Client: The target is a GreA/GreB family transcription elongation factor: MTKAHLLALILARLEANLALARHAAQTAHEAATHEENIAENKYDTLGLEAAYLAAGQARRVEEIRRALSLYQNLQLRPFDAGRGIQLTALVRLVDGQDEEQTLFLGPDAAGLKVQDGDRPVMVITPHSPLGQRLLGRGEGDEIELTLAGVRQRYEVLQVS

The starting minibinder is: MSKEEKRKKKTFKKLSNELLDKAHEIREKLIAVNPKLLKAKIEELAKEYIEKFKKAGISEPLIQAIVSFVLYILN

Predicted starting complex, target first:
């Protein structure tokens, strides 16, 4: 499995998510337009708020479209041990409970999951606390985070 | 539109955008680190904003729709 194949899986998932979000936005828009066409409901709280939820769905569509554009233009880089972990790194971590994760450090779409054969890969970004702590690190390094009073420890097992 | 309706609409938009922004921020921080804590924090945030929506006069069915939408976009 190569990082190029992983990128193809990410692109396919984003395209599928975009299609789902567009359908949800169309459904919300049709509902909002229907309520506006019923004159007695034009200033009803339900009618106005349905129009707002339709706008929220459109916001979701635009967010996925931006992510897709970033990944379509992404230049994959091999790992450089001299620089440590940077954008496009594929990182295998183990936590204090011996649970392993494989993470792709991408420009957007934190939490997106793709399946590389039997191995799940999750996208993180440099804007998250874990992403920030990984930047510049290398194999064998230890990472510690405390979020909302919960302490997490990780070891970097492998980077590519 | 009455002055009261205009204020209610402005408050609704403000609270809805705040909820979405905070939910995305929490998700960015926790999704890869602690999914169980993410769920708890989103539920806590939802409870907070349900009360804010109620105080702003937003109807219960719409409050439930907003909360369901936030949960949907976060998984």
């Amino acid at each position: 499995m190569t990082k190029a194949h992983l990128l193809a899986l990410i692109l396919a998932r984003l395209e599928a998510n975009l299609a789902l979000a567009r359908h949800a936005a169309q459904t919300a828009h049709e509902a909002a337009t229907h309520e506006e066409n019923i004159a007695e409901n034009k200033y009803d709280t339900l009618g106005l708020e349905a129009a707002y939820l339709a706008a929220g769905q459109a916001r979701r569509v635009e967010e996925i479209r931006r992510a897709l554009s970033l990944y379509q233009n992404l230049q994959l880089r091999p790992f450089d041990a001299g620089r440590g972990i940077q954008l496009t790194a594929l990182v295998r971590l183990v936590d204090g409970q011996d649970e392993e994760q494989t993470l792709f450090l991408g420009p957007d779409a934190a939490g997106l999951k793709v399946q590389d054969g039997d191995r799940p890969v999750m996208v993180i970004t440099p804007h998250s606390p874990l992403g920030q702590r990984l930047l510049g690190r290398g194999e064998g390094d230890e990472i510690e985070l405390t979020l909302a009073g919960v302490r997490q420890r990780y070891e970097v097992l492998q980077v590519s | 539109m009455s002055k009261e309706e205009k204020r209610k609409k402005k408050t609704f938009k403000k609270l809805s955008n705040e909820l979405l922004d905070k939910a995305h921020e929490i998700r960015e921080k926790l999704i890869a680190v602690n999914p169980k804590l993410l769920k708890a924090k989103i539920e806590e945030l939802a409870k907070e904003y349900i009360e804010k929506f109620k105080k702003a006069g937003i109807s219960e069915p719409l409050i439930q729709a907003i909360v369901s939408f936030v949960l949907y976009i976060l998984n």

Consultant: All the structures and binding changes here are computed predictions, and none is confirmed by measurement.

Client: In the binder's first helix, R27 hydrogen-bonds to the backbone of target A110, and K29 rests on target P129. What do R27H and K29E do to the interaction?

Consultant: They are predicted to tighten it, so this variant becomes the template for further substitutions. H27 only grazes target A110 and G111, while E29 lies against target P129 and L147. Binder H24 also gains a hydrogen bond to target E63. The added contacts may outweigh the lost bond, but neither substitution can be credited alone.

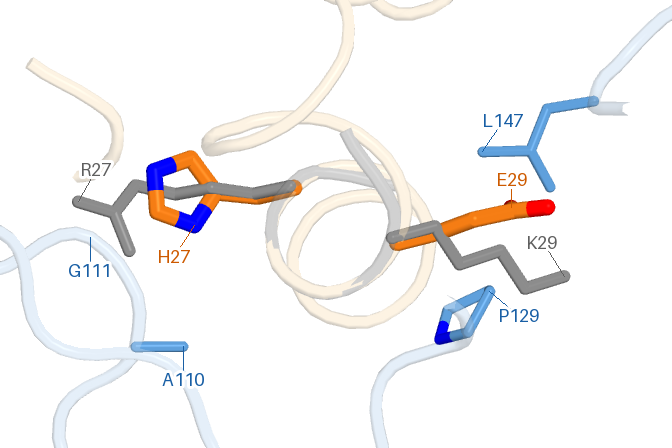
R27H and K29E near target A110, G111, P129 and L147, with old side chains gray, new ones orange and target residues blue. The close-ups each come from a single predicted structure, whose polar contacts are dashed; the description keeps to bonds found in a majority of the models.

Client: Binder L30 touches target L147, and I66, in the third helix, touches target Y52. Do L30E and I66V weaken the interaction?

Consultant: Yes, predicted binding falls sharply, and the template stays. The variant has no reliable placement on the target. A charge beside greasy L147 may be costly, though the smaller valine could contribute.

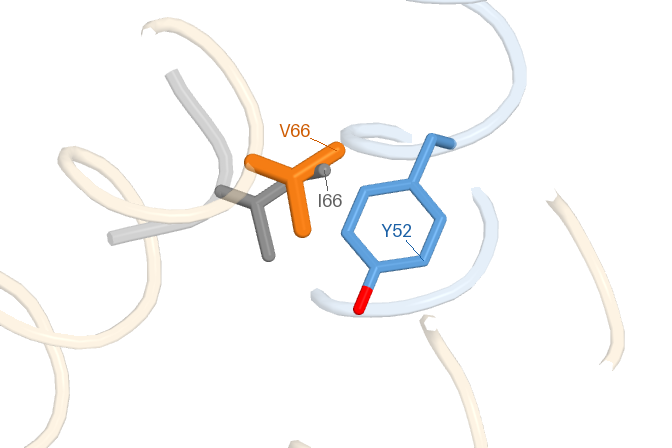
I66V beside target Y52.

Client: Binder E28 hydrogen-bonds to target T125 and sits against A110 and S128. How does E28W change binding?

Consultant: It severely erodes predicted binding, leaving no trustworthy bound structure. Tryptophan probably cannot replace the glutamate's hydrogen bond and may crowd these target loops.

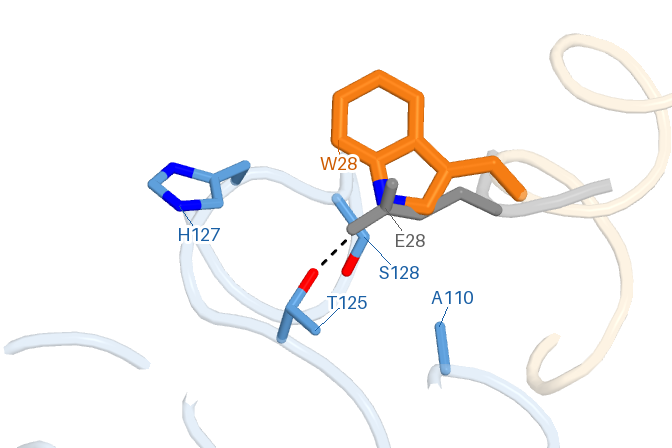
E28W among target A110, T125, H127 and S128.

Client: Binder H24 hydrogen-bonds to target E63, and I66 leans on target Y52. What do H24E and I66M do?

Consultant: They tighten the modelled interaction, and both enter the template. E24 forms a salt bridge with target R59, while M66 brushes target L53. The bridge may outweigh repulsion from nearby target E63, although the methionine's share is unknown.

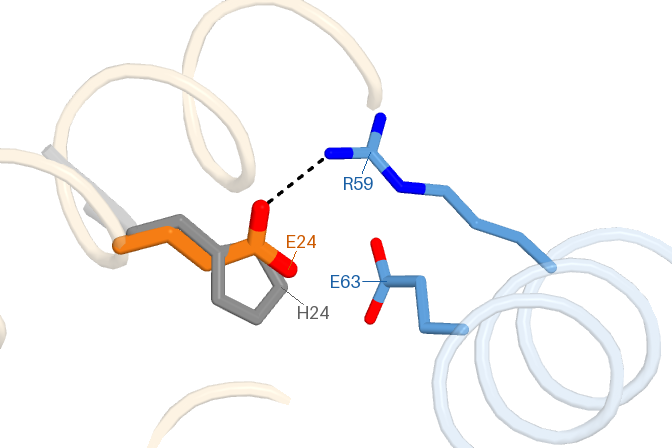
H24E with target R59 and E63.

Client: Binder L62, in the third helix, nestles against target E49, Y52 and L53. Does L62M weaken the interaction?

Consultant: No, the predicted interaction is essentially unaffected, and the template keeps leucine. M62 meets target L48 and Y52, apparently trading one patch of hydrophobic contact for a comparable one.

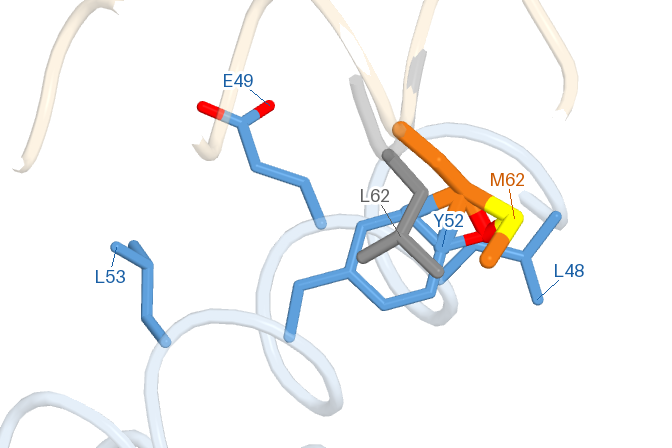
L62M near target L48, E49, Y52 and L53.

Client: V33, in the binder loop after the first helix, contacts target L130, L147 and Y154. How does V33E change binding?

Consultant: It is expected to erode binding badly. No dependable complex emerges, plausibly because a carboxylate must shed water to enter this hydrophobic patch and gets little in return.

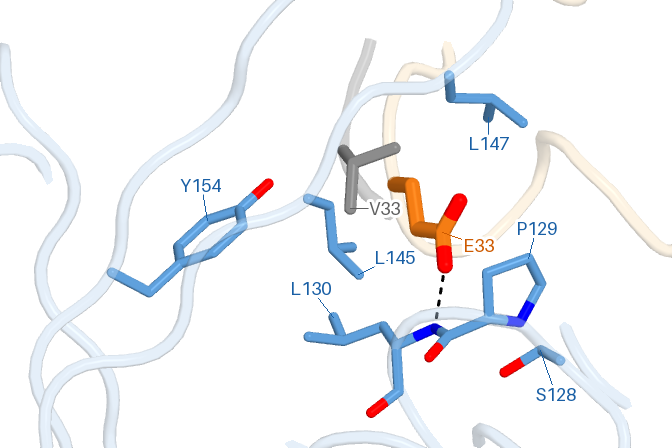
V33E with target S128, P129, L130, L145, L147 and Y154.

Client: Binder E28 bonds to target T125, and L62 covers target E49, Y52 and L53. Say what E28F and L62R do together.

Consultant: They greatly loosen the computed interaction, and the binder's position becomes uncertain. Phenylalanine cannot keep the T125 bond, and arginine puts a charge in a packing role. Either could be responsible.

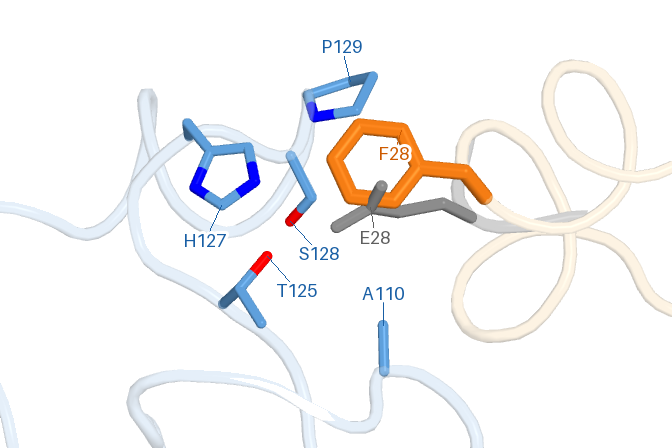
E28F among target A110, T125, H127, S128 and P129.

Client: Binder L20 rests on target R59, and I73, late in the third helix, on target R60. Do L20M and I73S weaken the interaction?

Consultant: No, it is predicted to tighten, and this becomes the template. M20 stays against R59, while S73 keeps the R60 contact and adds a backbone hydrogen bond to it. Binder M1 and E5 also reach target L48. The smaller serine may let the backbone approach R60, but its effect is not isolated.

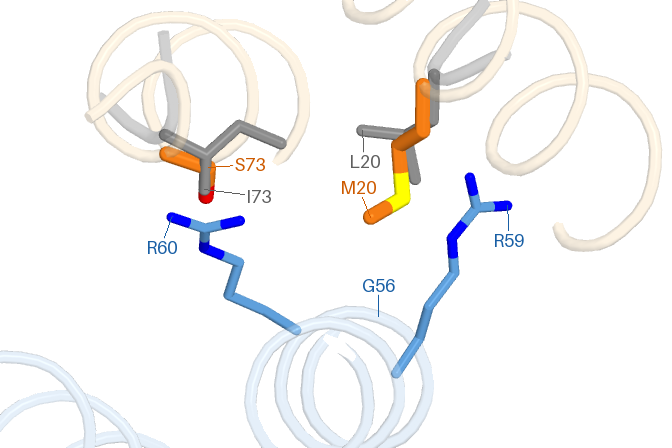
L20M and I73S with target G56, R59 and R60.

Client: Binder H27 only skims target A110 and G111. How does H27T change binding?

Consultant: It erodes predicted binding, so histidine stays. T27 makes no lasting contact with the target. Even a light touch may help here, or the beta-branched threonine may suit the helix less well.

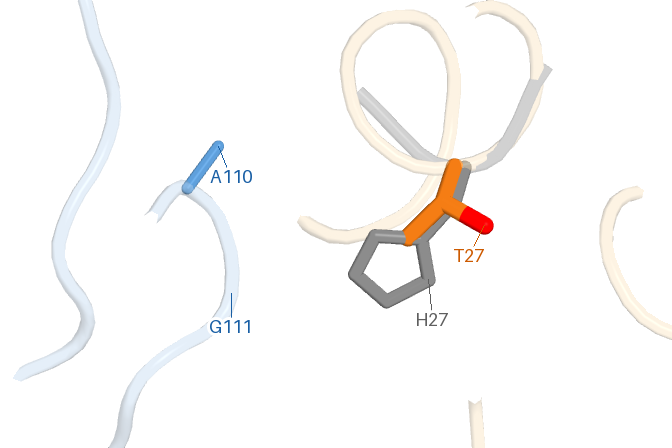
H27T near target A110 and G111.

Client: In the template, K13 of the first helix has no stable contact with the target. What does K13N do?

Consultant: It tightens the predicted interaction and joins the template. N13 just brushes target Y52 and A55. Binder E5 now stacks against and hydrogen-bonds to Y52, and L62 gains contact with target L53, while binder M1 leaves target L48 and binder S59 loses its bond to target E49. The benefit looks indirect, perhaps a resettling around Y52.

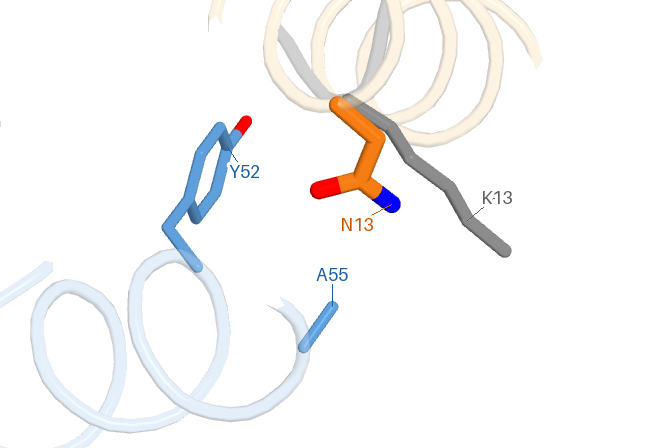
K13N beside target Y52 and A55.

Client: Binder F12 presses on target Y52, and M20 on target G56 and R59. Do F12E and M20L weaken the interaction?

Consultant: Yes, greatly, in the prediction. E12 has no steady partner, binder E5 loses Y52, and L62 loses target L53, although M66 picks up Y52. L20 still touches R59, as in earlier templates, so losing the aromatic ring is the likelier cause, though unproven.

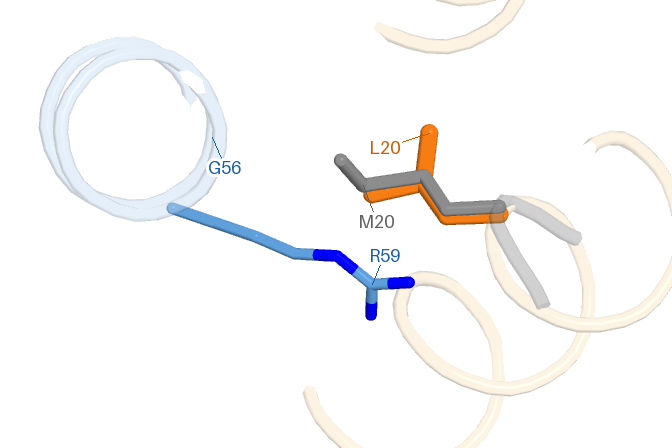
M20L with target G56 and R59.

Client: Binder E28 bonds to target T125, and loop residue A32 makes a backbone hydrogen bond to target Q101. How do E28K and A32G change binding?

Consultant: They erode modelled binding heavily, with no credible docked arrangement. Lysine cannot accept a hydrogen bond as glutamate does, and glycine may make the loop too mobile.

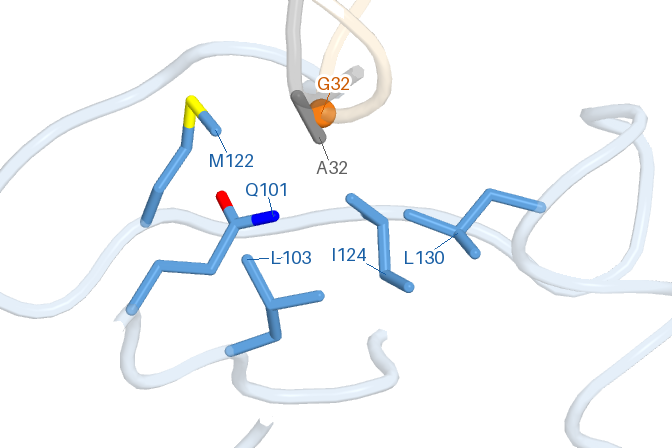
A32G near target Q101, L103, M122, I124 and L130.

Client: Binder M66 lies against target L53, and S73 has its backbone bond to target R60. What do M66Y and S73T do?

Consultant: They are predicted to loosen the interaction. Y66 only grazes target L53 and G56, and T73 touches R60 without the bond. Binder S59 regains target E49, but E5 loses target Y52 and L62 loses L53. The bulkier pair may shift the third helix.

Client: Before that variant in the sequence come L62Y and A65Y, on the same template. Binder L62 contacts target E49, Y52 and L53, and A65 contacts L53. Do they weaken the interaction?

Consultant: Yes, the predicted loss is large. Y62 hydrogen-bonds to the backbone of target T45 and E49 and touches L48, E49 and Y52, while Y65 stays on L53. However, binder E5 loses Y52 and M66 loses L53. Two large rings may disturb the fit more than the new bonds repay.

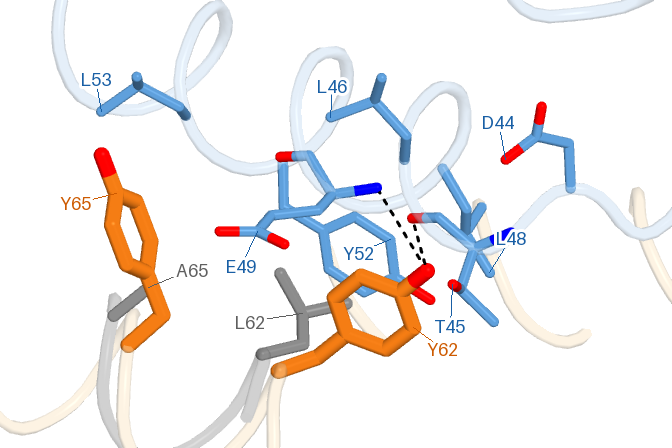
L62Y and A65Y with target T45, L48, E49, Y52 and L53.

Client: And does either of M66Y and S73T carry forward?

Consultant: No, with predicted binding weaker for that pair, the template keeps M66 and S73.

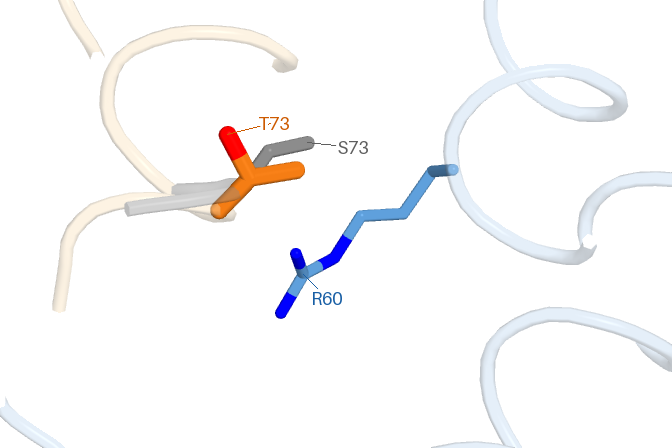
S73T beside target R60.

Client: In the binder's first helix, K9 touches target Y52, and N17 hydrogen-bonds to target R59 through both side chain and backbone. How do K9Q and N17F change binding?

Consultant: They leave predicted binding about as it is, and the template stands. Q9 keeps Y52 and bonds to the backbone of target A51. F17 retains the backbone bond and lies against target A55 and R59. These gains may offset the lost side-chain bond.

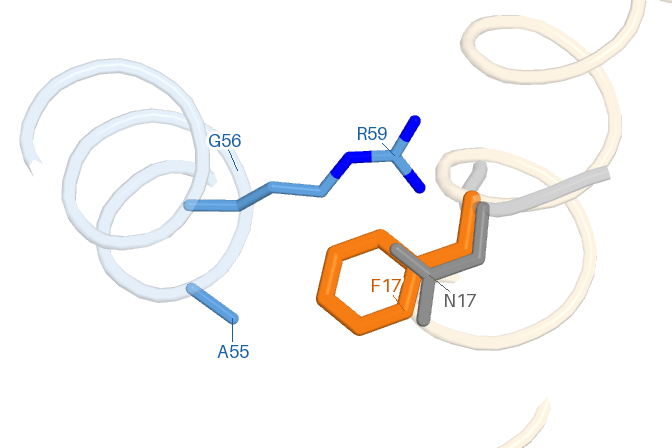
N17F with target A55, G56 and R59.

Client: Binder M66 contacts target L53, and the terminal N75 lightly touches target R60. What do M66L and N75D do?

Consultant: They loosen the computed interaction considerably. L66 scarcely reaches L53, and D75 has no persistent contact. Binder E5 loses target Y52, though S59 regains target E49. Branched leucine may fit less well than flexible methionine, but the aspartate could matter too.

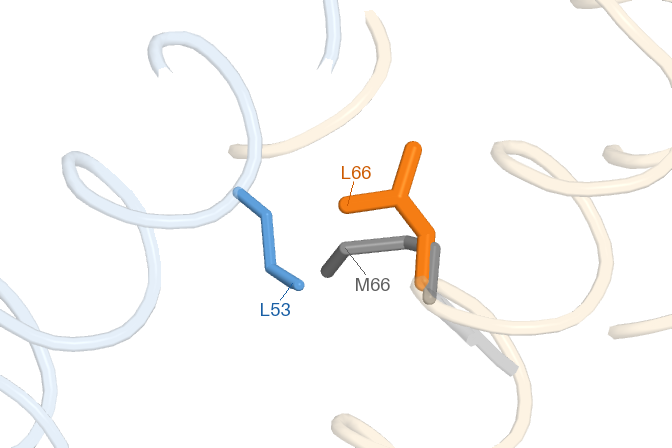
M66L beside target L53.

Client: Binder E29 rests on target P129 and L147, and A32 bonds to target Q101. Do E29W and A32Y weaken the interaction?

Consultant: Yes, it is predicted to be far weaker, with no convincing bound position. Two large aromatics probably overfill the space where the binder's helix turns into its loop.

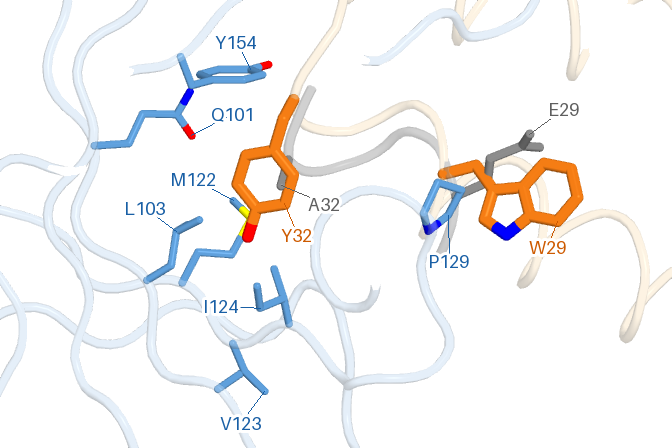
E29W and A32Y near target Q101, L103, M122, I124, P129 and Y154.

Client: Binder N13 brushes target Y52 and A55, and S73 bonds to target R60. How do N13K and S73T change binding?

Consultant: They strongly erode expected binding. K13 finds no regular partner, and T73 touches R60 but again lacks the bond. Binder E5 loses its packing against Y52, while S59 regains target E49. Undoing the helpful K13N likely explains part of the loss.

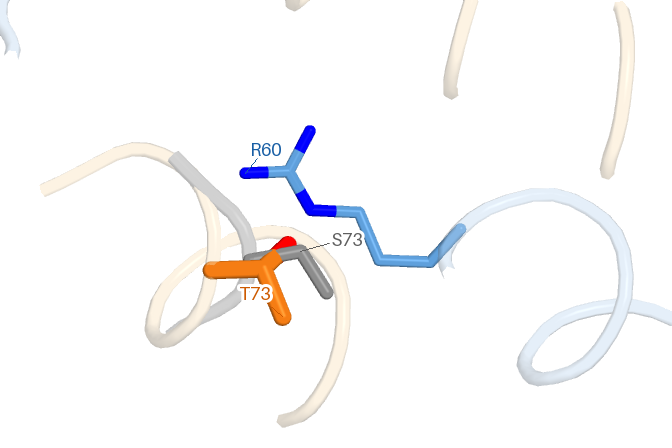
S73T with target R60.

Client: Binder loop residue I31 sits on target G111 and M122, and S73 bonds to target R60. What do I31V and S73E do?

Consultant: They are predicted to loosen the interaction greatly. V31 keeps both partners, and E73 swaps the backbone bond for a salt bridge with R60, so the local contacts hardly explain the size of the drop. A wider shift may, since binder E5 loses target Y52 and L62 loses target L53, while S59 regains target E49.

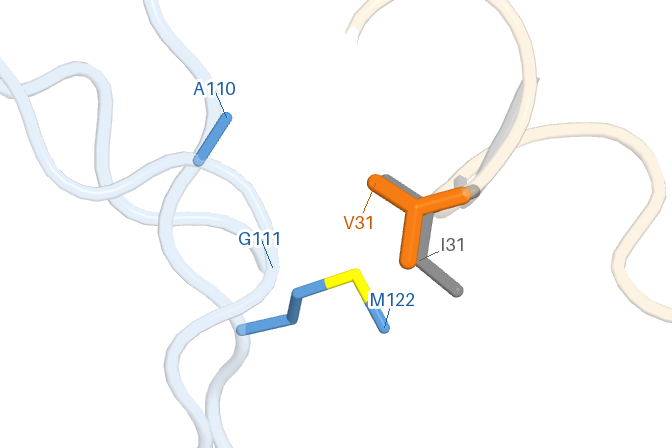
I31V near target A110, G111 and M122.

Client: Which design comes out best overall?

Consultant: The template carrying K13N, L20M, H24E, R27H, K29E, I66M and I73S, which is predicted to bind far better than the start. Its sequence is: MSKEEKRKKKTFNKLSNELMDKAEEIHEELIAVNPKLLKAKIEELAKEYIEKFKKAGISEPLIQAMVSFVLYSLN

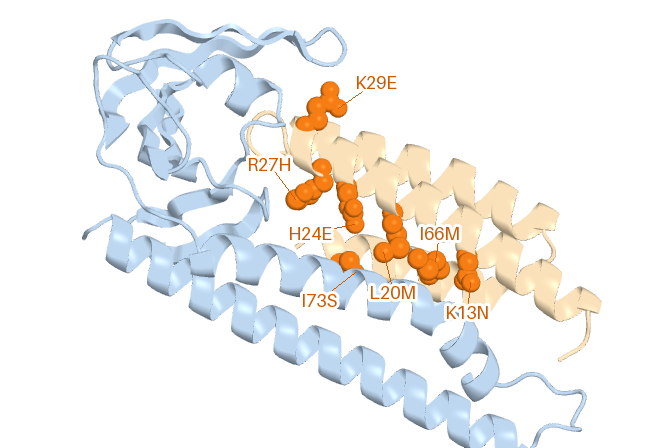
The final complex, with the target pale blue, the binder pale orange and side chains that differ from the start as orange spheres.

Client: What does this target want from a binder?

Consultant: The predictions favor covering two areas. At the target's loops and strands, they favor binder E28 bonded to target T125, a small A32 with its backbone bond to target Q101, and hydrophobic L30, I31 and V33 against target M122, L130, L145 and L147.

Along the target helix, they favor binder E5 and aromatic F12 on target Y52, with asparagine rather than lysine at 13. Binder M20 and acidic D21 and E24 surround target R59, while nonpolar L62, A65 and M66 cover target L53. Binder F69 and a small S73 meet target R60. Methionine at 62 and the K9Q and N17F pair are tolerated.

The predictions argue against replacing E28, putting charges at hydrophobic contacts, or adding large rings at 29 and 32 or at 62 and 65, though much of that evidence comes from paired substitutions. They also suggest that a new hydrogen bond or salt bridge is no gain if it costs the fit elsewhere.